The starting design is a 112-residue nanobody, modelled against a histidine kinase from Enterobacterales, possibly a single domain of it. All structures and effects described here are computed, and none rests on a binding measurement.

Target sequence: MSSHIPDDLPVLFAPPLWIEQILHNIVHNAVQAQDDNAAGTAWINLAAQTSDNGISITITDGGPGLSELALQQVFMPFFTTRAAGIGLGMALTETLIQRLNGSINVCNIAGLGGASFTLWLPVHPQEE

Starting nanobody: EVQLVESGGGLVQAGGSLRLSCVASGIDLEYNVNAWYRQPPGNERDWVATILGDRIEYADSVKGRFTVSRDNAKNTLYLQMNSLEPEDTATYYCWDHVFQIWGQGTLVTVSS

A model of the two together, with the target as the first chain:
């Protein structure tokens, strides 16, 4: 796993355990997506930066990417492409991000093959 | 304000070369996924190349002729285009995945 986390990021006024849960769920999803990748080298790239009075965090993996169905439904409760999965982690992740007035999206990366999740969290999650 | 600005397009004869630039402001390109796309006249936007750190991939139609590079000090993405063909005529766009933004585009015309 490679990462870039600048020293000059703003302090988020959000519960630390919520941030930890959000990041854990996204990274876990990226790890699980690559368990079956016998033909390629597994990798995850995490990068954070200041954006629009908040922090943008992008997590990109070297897996096969998401199907069209998964792109539309990855945040839906009980959606999973894994037989043993429960399908609640990404739904919780979106819920926590929405409670912080942030956003999350996902897309496949042309050429590189993997999925990329981008979340944005404001410094102040509660404005009016 | 987050912005991408392409430049370097123009008219060139077949077999010629051009280097396109994409200058970013309000974002740091170094650790983002960035891409070049092109839109031929009257057609849809086609993928050309993607870069993330040291990972670079090219569309088959340009592999071996086009090279992507990045100057982190200038926050600028480059597309070096060699051995240009009339089929390379298009408006070229840079893309940033993190902010999901496009530049305004720069027109490349390759004459036979």
């Amino acid at each position: 796993m490679s990462s870039h986390i600048p020293d000059d990021l703003p302090v988020l006024f959000a519960p630390p355990l919520w941030i930890e849960q959000i990041l854990h769920n996204i990274v876990h999803n990226a790890v699980q997506a690559q368990d079956d990748n016998a033909a390629g080298t597994a990798w995850i790239n995490l990068a954070a930066q200041t954006s629009d009075n908040g922090i943008s965090i992008t997590i990109t993996d070297g897996g096969p990417g998401l199907s069209e169905l998964a792109l539309q439904q990855v945040f839906m409760p009980f959606f999973t492409t894994r037989a043993a999965g429960i399908g609640l982690g990404m739904a919780l992740t979106e819920t926590l991000i929405q409670r912080l007035n942030g956003s999350i999206n996902v897309c496949n990366i042309a050429g590189l093959g993997g999925a990329s999740f981008t979340l944005w969290l404001p410094v102040h999650p509660q404005e009016e | 304000e987050v912005q991408l600005v392409e430049s370097g397009g123009g008219l060139v004869q077949a077999g010629g070369s051009l280097r396109l630039s994409c200058v970013a402001s309000g974002i740091d390109l170094e650790y983002n996924v960035n891409a070049w796309y092109r839109q031929p006249p009257g057609n849809e936007r086609d993928w050309v190349a993607t870069i993330l750190g040291d990972r670079i991939e090219y569309a088959d139609s340009v592999k071996g002729r086009f090279t992507v590079s990045r100057d982190n000090a200038k926050n600028t993405l480059y597309l070096q285009m060699n051995s240009l063909e009339p089929e390379d005529t298009a408006t070229y766009y840079c893309w940033d995945h993190v902010f999901q933004i496009w530049g305004q585009g720069t027109l490349v015309t390759v004459s036979s």

Residues are numbered sequentially along each chain, not by an antibody scheme. The nanobody lies across several target strands and their adjoining loops. In CDR1, Y31 rests against target H4 and V33 against target I109, while N32 and the backbone of D28 hydrogen-bond to target Q49. CDR2 and framework W47 cover the target's A110–L112 loop, with CDR2 also reaching target W43 and N45. CDR3 spans the strands, from target Q49 and S51 to N105, S116 and T118. This design is the first lead, and every substitution is in the nanobody.

## Design 1: positions 31 and 57

Y31→N/E57→F is expected to be a much weaker binder than the starting design. It removes the CDR1 ring that meets target H4 and replaces the CDR2 glutamate lying along target G111 and L112 with a bulky aromatic group. The variant cannot be placed reliably on the target, and the loss cannot be assigned to either substitution.

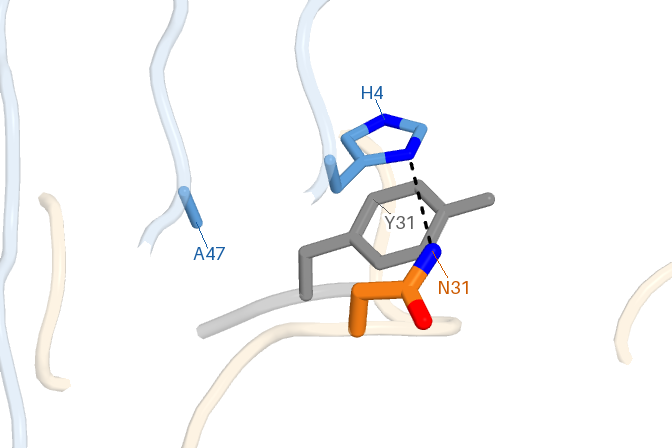
Y31→N near target H4 and A47, with the old side chain in gray, the new one in orange and target residues in blue. In every panel, a dashed line is a polar contact in that particular model; the description keeps to bonds found in a majority of the models.

## Design 2: position 50

T50→A is predicted to be strongly deleterious. In CDR2, the threonine hydrogen-bonds to the backbone of target A110 and lies against target L112. Alanine has no hydroxyl and offers less surface, so the nanobody plausibly loses a hold on this loop, although the variant's pose is too uncertain to confirm it.

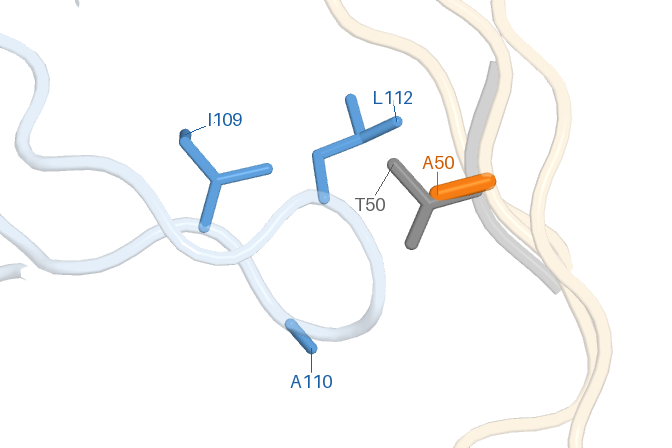
T50→A beside target I109, A110 and L112.

## Design 3: positions 31 and 57

With Y31→W/E57→F, a weaker binder is expected, again with no dependable pose. The drop is smaller than in design 1, which differs only at position 31. This hints that an aromatic ring suits the neighbourhood of target H4 better than a small amide. Neither design isolates the effect of E57→F.

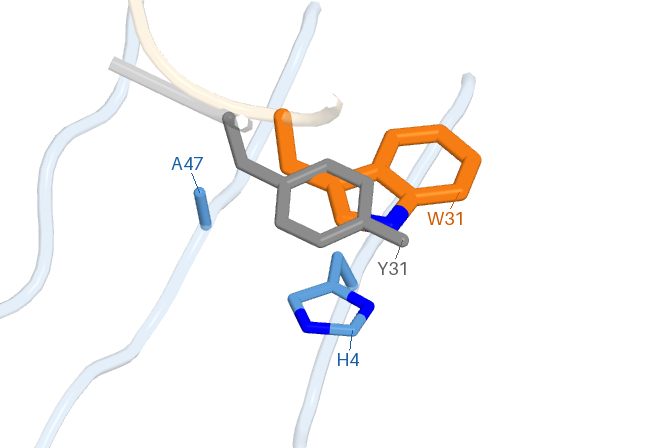
Y31→W near target H4 and A47.

## Design 4: position 55

The prediction for R55→I is strongly deleterious. This CDR2 arginine lies against target W43, and a long, positively charged side chain is a natural partner for an electron-rich indole ring. Isoleucine lacks both the reach and the charge. Either could matter, but no trustworthy pose is available to show which.

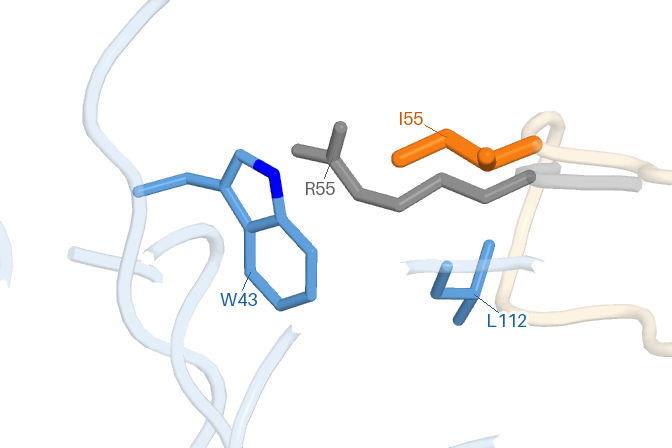
R55→I with target W43 and L112.

## Design 5: positions 27 and 33

I27→Q/V33→Y is expected to give a weaker binder. Of these CDR1 residues, I27 only grazes target Q49, whereas V33 makes a hydrophobic contact with target I109. Tyrosine may be too large for that space, but the variant's placement is unresolved and the glutamine could also contribute. The starting design remains the current lead.

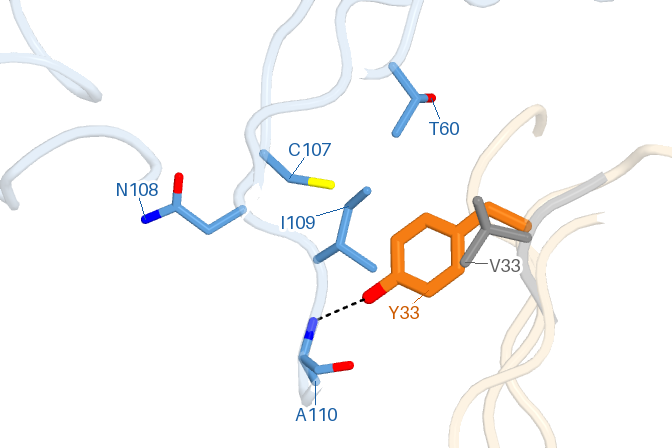
V33→Y among target T60, C107, N108, I109 and A110.

## Design 6: positions 53 and 99

G53→N/F99→K is predicted to be beneficial. In CDR2, glycine has no lasting contact with the target, while asparagine hydrogen-bonds to target N45. In CDR3, phenylalanine rests on target Q49 and S51, while lysine hydrogen-bonds to S51 and forms a salt bridge with target D52. The backbone of nanobody Y31 also gains a hydrogen bond to target N45, and nanobody N32 loses its bond to target Q49.

Both new side chains give polar target groups a complementary partner, which probably explains the gain, though their shares are not separated here. This design becomes the current lead, and both substitutions are carried forward.

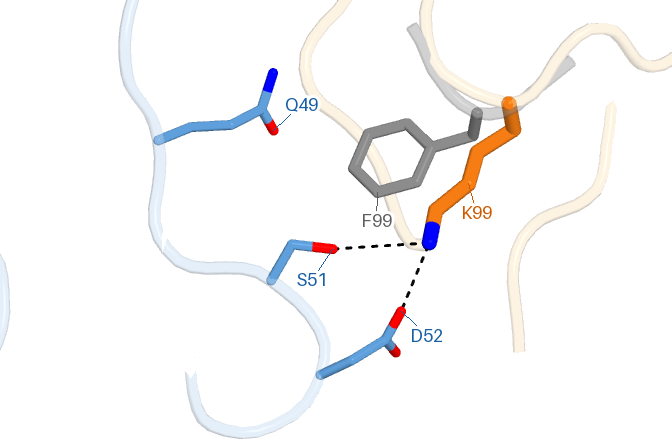
F99→K near target Q49, S51 and D52.

## Design 7: position 53

N53→L is expected to be a weaker binder than the current lead. Leucine is close to asparagine in size, but its side chain cannot hydrogen-bond and merely brushes target S2 and N45. The bond from the nanobody's Y31 backbone to target N45 disappears too. The position therefore seems to need polar chemistry as well as volume.

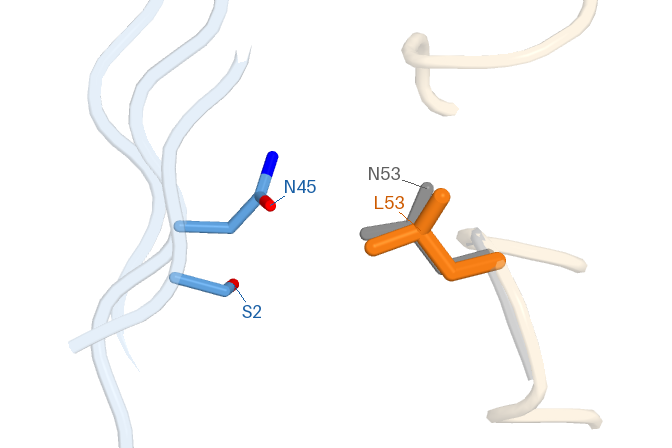
N53→L next to target S2 and N45.

## Design 8: positions 27 and 100

The pair I27→F/Q100→E is predicted to be deleterious. In the current lead, I27 sits against target Q49, a contact that phenylalanine fails to keep. Q100 in CDR3 hydrogen-bonds to target N105, whereas glutamate, which has no amide group to donate a bond, makes only faint contact. Nanobody N32 regains its bond to target Q49, but the K99 salt bridge and the Y31 backbone bond are lost. Either substitution could be responsible.

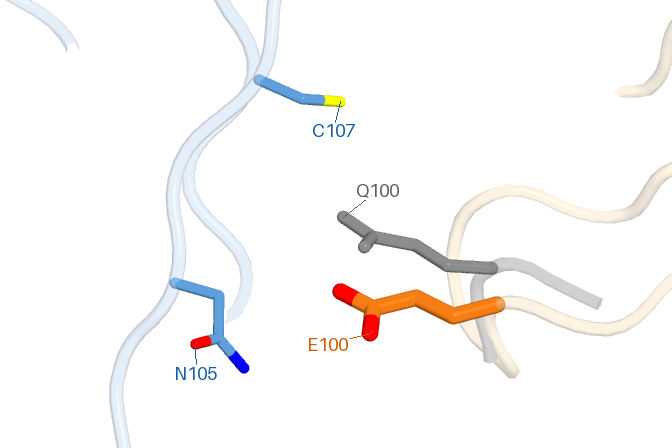
Q100→E beside target N105 and C107.

## Design 9: position 52

A much weaker binder is expected from L52→I. The CDR2 leucine nestles among target W43, N45, T60 and L112. Isoleucine has the same volume but branches nearer the backbone, and with it no convincing pose emerges. The likely lesson is that this site selects for shape, so hydrophobicity alone is insufficient.

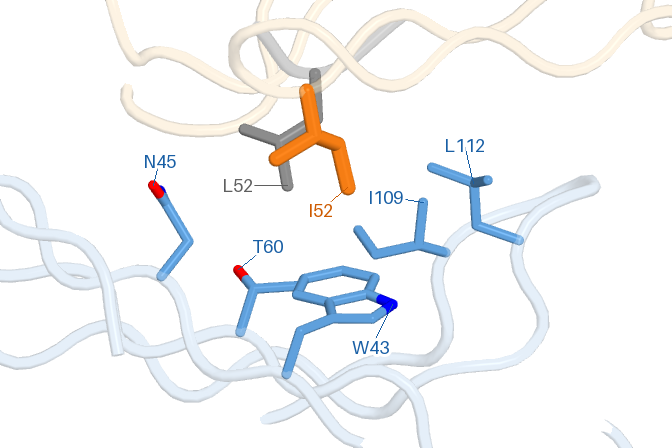
L52→I surrounded by target W43, N45, T60, I109 and L112.

## Design 10: positions 33 and 99

V33→M/K99→N yields what is expected to be a weaker binder. Methionine preserves the contact with target I109. Asparagine, shorter than lysine and uncharged, gives up the salt bridge to target D52 and scarcely reaches target S51. The nanobody also loses the hydrogen bonds from its Y31 backbone and Q100. The contacts point toward position 99, but a cost from methionine is not excluded.

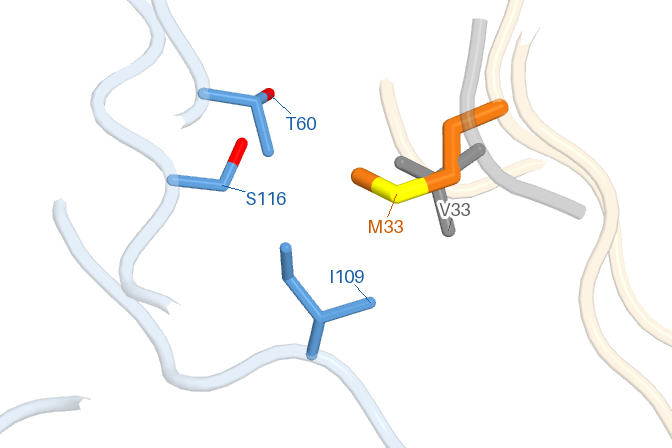
V33→M near target T60, I109 and S116.

## Design 11: positions 31 and 55

Y31→L/R55→Y is predicted to be strongly deleterious. The pair takes away the ring beside target H4 and the positive charge beside target W43. With no reliable pose for the variant, its new contacts are unknown, and this design alone cannot apportion the damage.

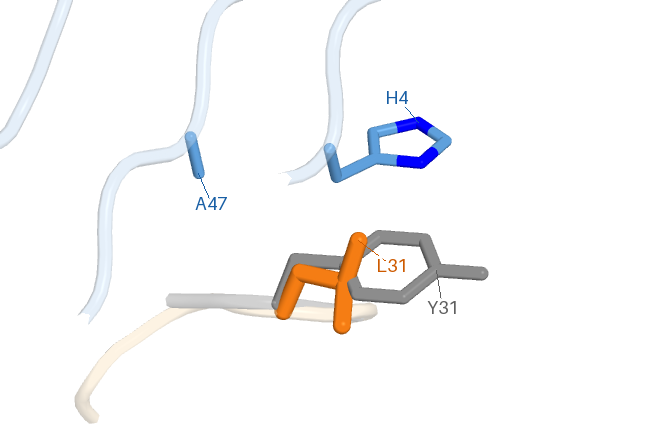
Y31→L near target H4 and A47, with the variant laid onto the earlier design's pose.

## Design 12: position 31

On its own, Y31→L is expected to be a much weaker binder. Leucine still touches target H4, but the backbone bond to target N45 is gone. Nanobody Q100 also loses its bond to target N105, while N32 recovers its bond to target Q49. A flat ring may seat CDR1 in a way that a branched aliphatic group cannot. This substitution could account for much of the loss in design 11, leaving R55→Y unjudged.

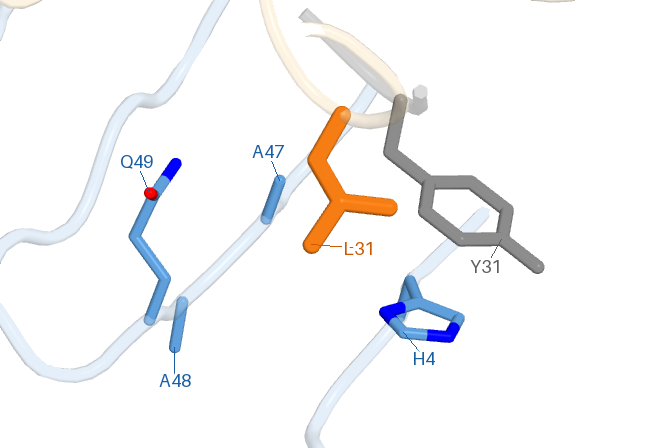
Y31→L with target H4, A47, A48 and Q49.

## Design 13: position 55

R55→K is predicted to be neutral. Lysine lies against target W43 just as arginine does. Set beside the isoleucine of design 4, this suggests that a long, positive side chain is what counts, and that the guanidinium group is dispensable. The current lead keeps its arginine.

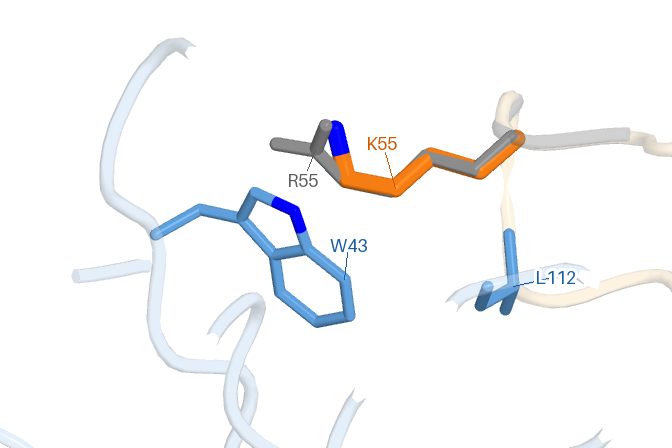
R55→K alongside target W43 and L112.

## Design 14: positions 33 and 50

For V33→P/T50→N, the expectation is a much weaker binder. Asparagine retains threonine's hydrogen bond to the target A110 backbone and its contact with target L112. Proline, however, only skims target T60 and I109. Nanobody N32 gains a bond to target Q49 and E57 gains one to the target L112 backbone, while those from the Y31 backbone and Q100 are lost. Proline may distort CDR1 and loosen its hydrophobic contact, but neither substitution is tested alone.

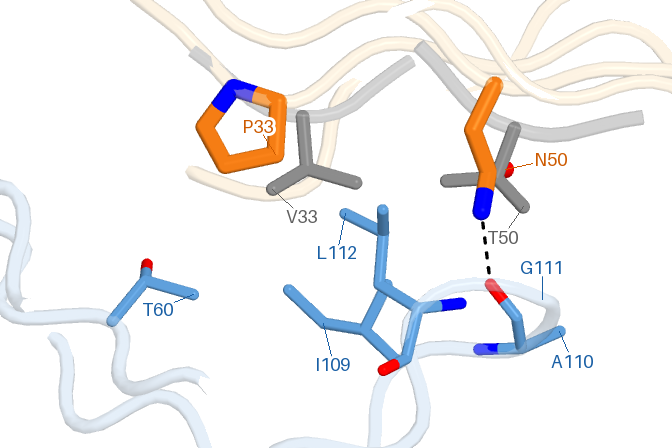
V33→P/T50→N near target T60, I109, A110, G111 and L112.

## Design 15: position 28

D28→T is expected to be a stronger binder. In the current lead, this CDR1 aspartate has only marginal contact with target Q49. Threonine restores the backbone hydrogen bond seen in the starting design. Because the bond comes from the main chain, the neutral, branched side chain probably helps indirectly, by positioning the loop. The substitution is carried forward into a new lead.

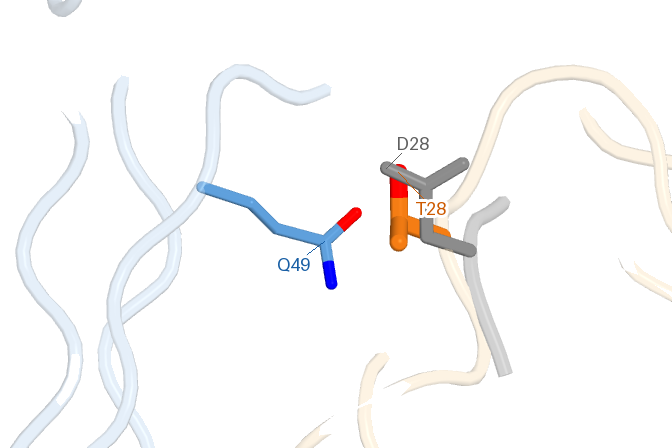
D28→T next to target Q49.

## Design 16: position 31

The predicted effect of Y31→H is neutral. Histidine keeps both the contact with target H4 and the backbone bond to target N45, and adds a hydrogen bond to H4 without evident benefit. Together with the leucine result, this supports a preference for a flat aromatic ring. Tyrosine stays in the current lead.

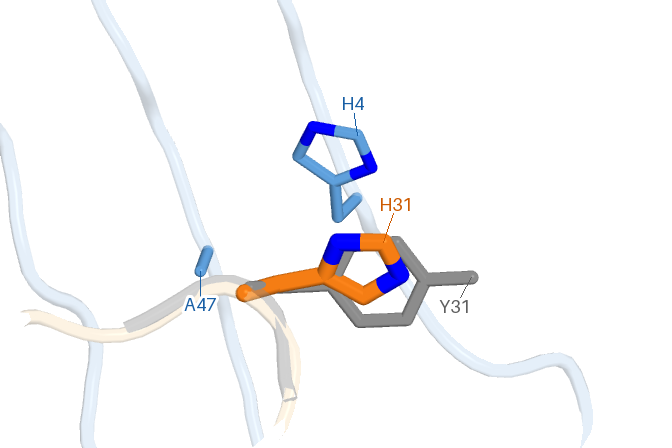
Y31→H near target H4 and A47.

## Design 17: position 97

H97→N is predicted to be beneficial. In the current lead, this CDR3 histidine touches target T58 and I109 and hydrogen-bonds to target S116. Asparagine gives up I109, keeps the other contacts, and adds a hydrogen bond to target T60 and a backbone bond to target T118. Nearby, nanobody V98 settles against target Q49 and Q100 bonds to target T118, while nanobody L52 loses touch with target T60. A compact amide appears to fit this hydroxyl-rich surface better than the ring, and the substitution is kept.

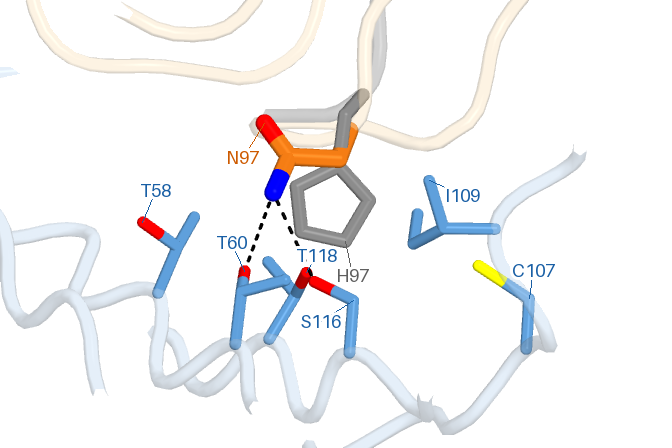
H97→N among target T58, T60, C107, I109, S116 and T118.

## The final design and the target's preferences

Design 17 is the best overall, carrying D28→T/G53→N/H97→N/F99→K. It is expected to be a much stronger binder than the starting design, and its interface is modelled with confidence.

Final nanobody: EVQLVESGGGLVQAGGSLRLSCVASGITLEYNVNAWYRQPPGNERDWVATILNDRIEYADSVKGRFTVSRDNAKNTLYLQMNSLEPEDTATYYCWDNVKQIWGQGTLVTVSS

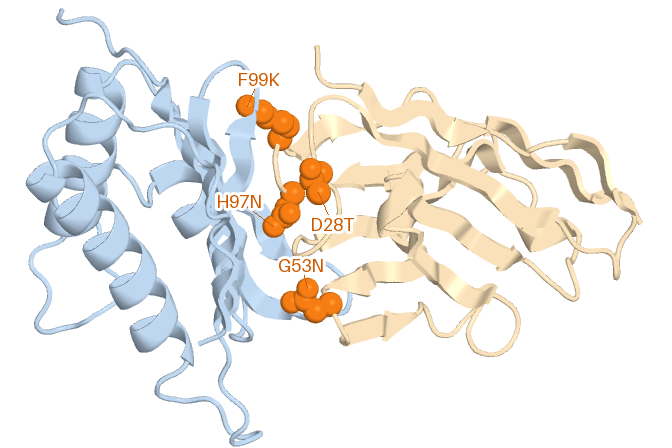
The whole final complex, with the target in pale blue, the nanobody in pale orange and the side chains that differ from the start as orange spheres.

The predictions favor a closely fitted patch around target W43 and the A110–L112 loop. On the nanobody, this means leucine at 52, arginine or lysine at 55, and threonine at 50 to bond with the loop's backbone. Tyrosine or histidine at 31 suits target H4. Nanobody V33, W47, E57 and W95 complete the cover over target C107 and I109–L112, though none is tested individually.

Across the polar surface, the predictions favor well-placed bonding partners: nanobody N53 for target N45, N97 for the serine and threonine patch, and T28 with its backbone directed at target Q49. A long, positive side chain at 99 complements target S51 and D52, although the evidence comes only from paired substitutions.

The clearest choices to avoid are leucine at nanobody 31 or 53, alanine at 50, and isoleucine at 52 or 55. Larger residues or proline at 33, phenylalanine at 27 or 57, and glutamate at 100 are suspect, but appear only alongside other changes. Against this target, an apparently conservative swap can carry a large predicted cost, so shape and hydrogen-bond geometry deserve as much attention as residue class.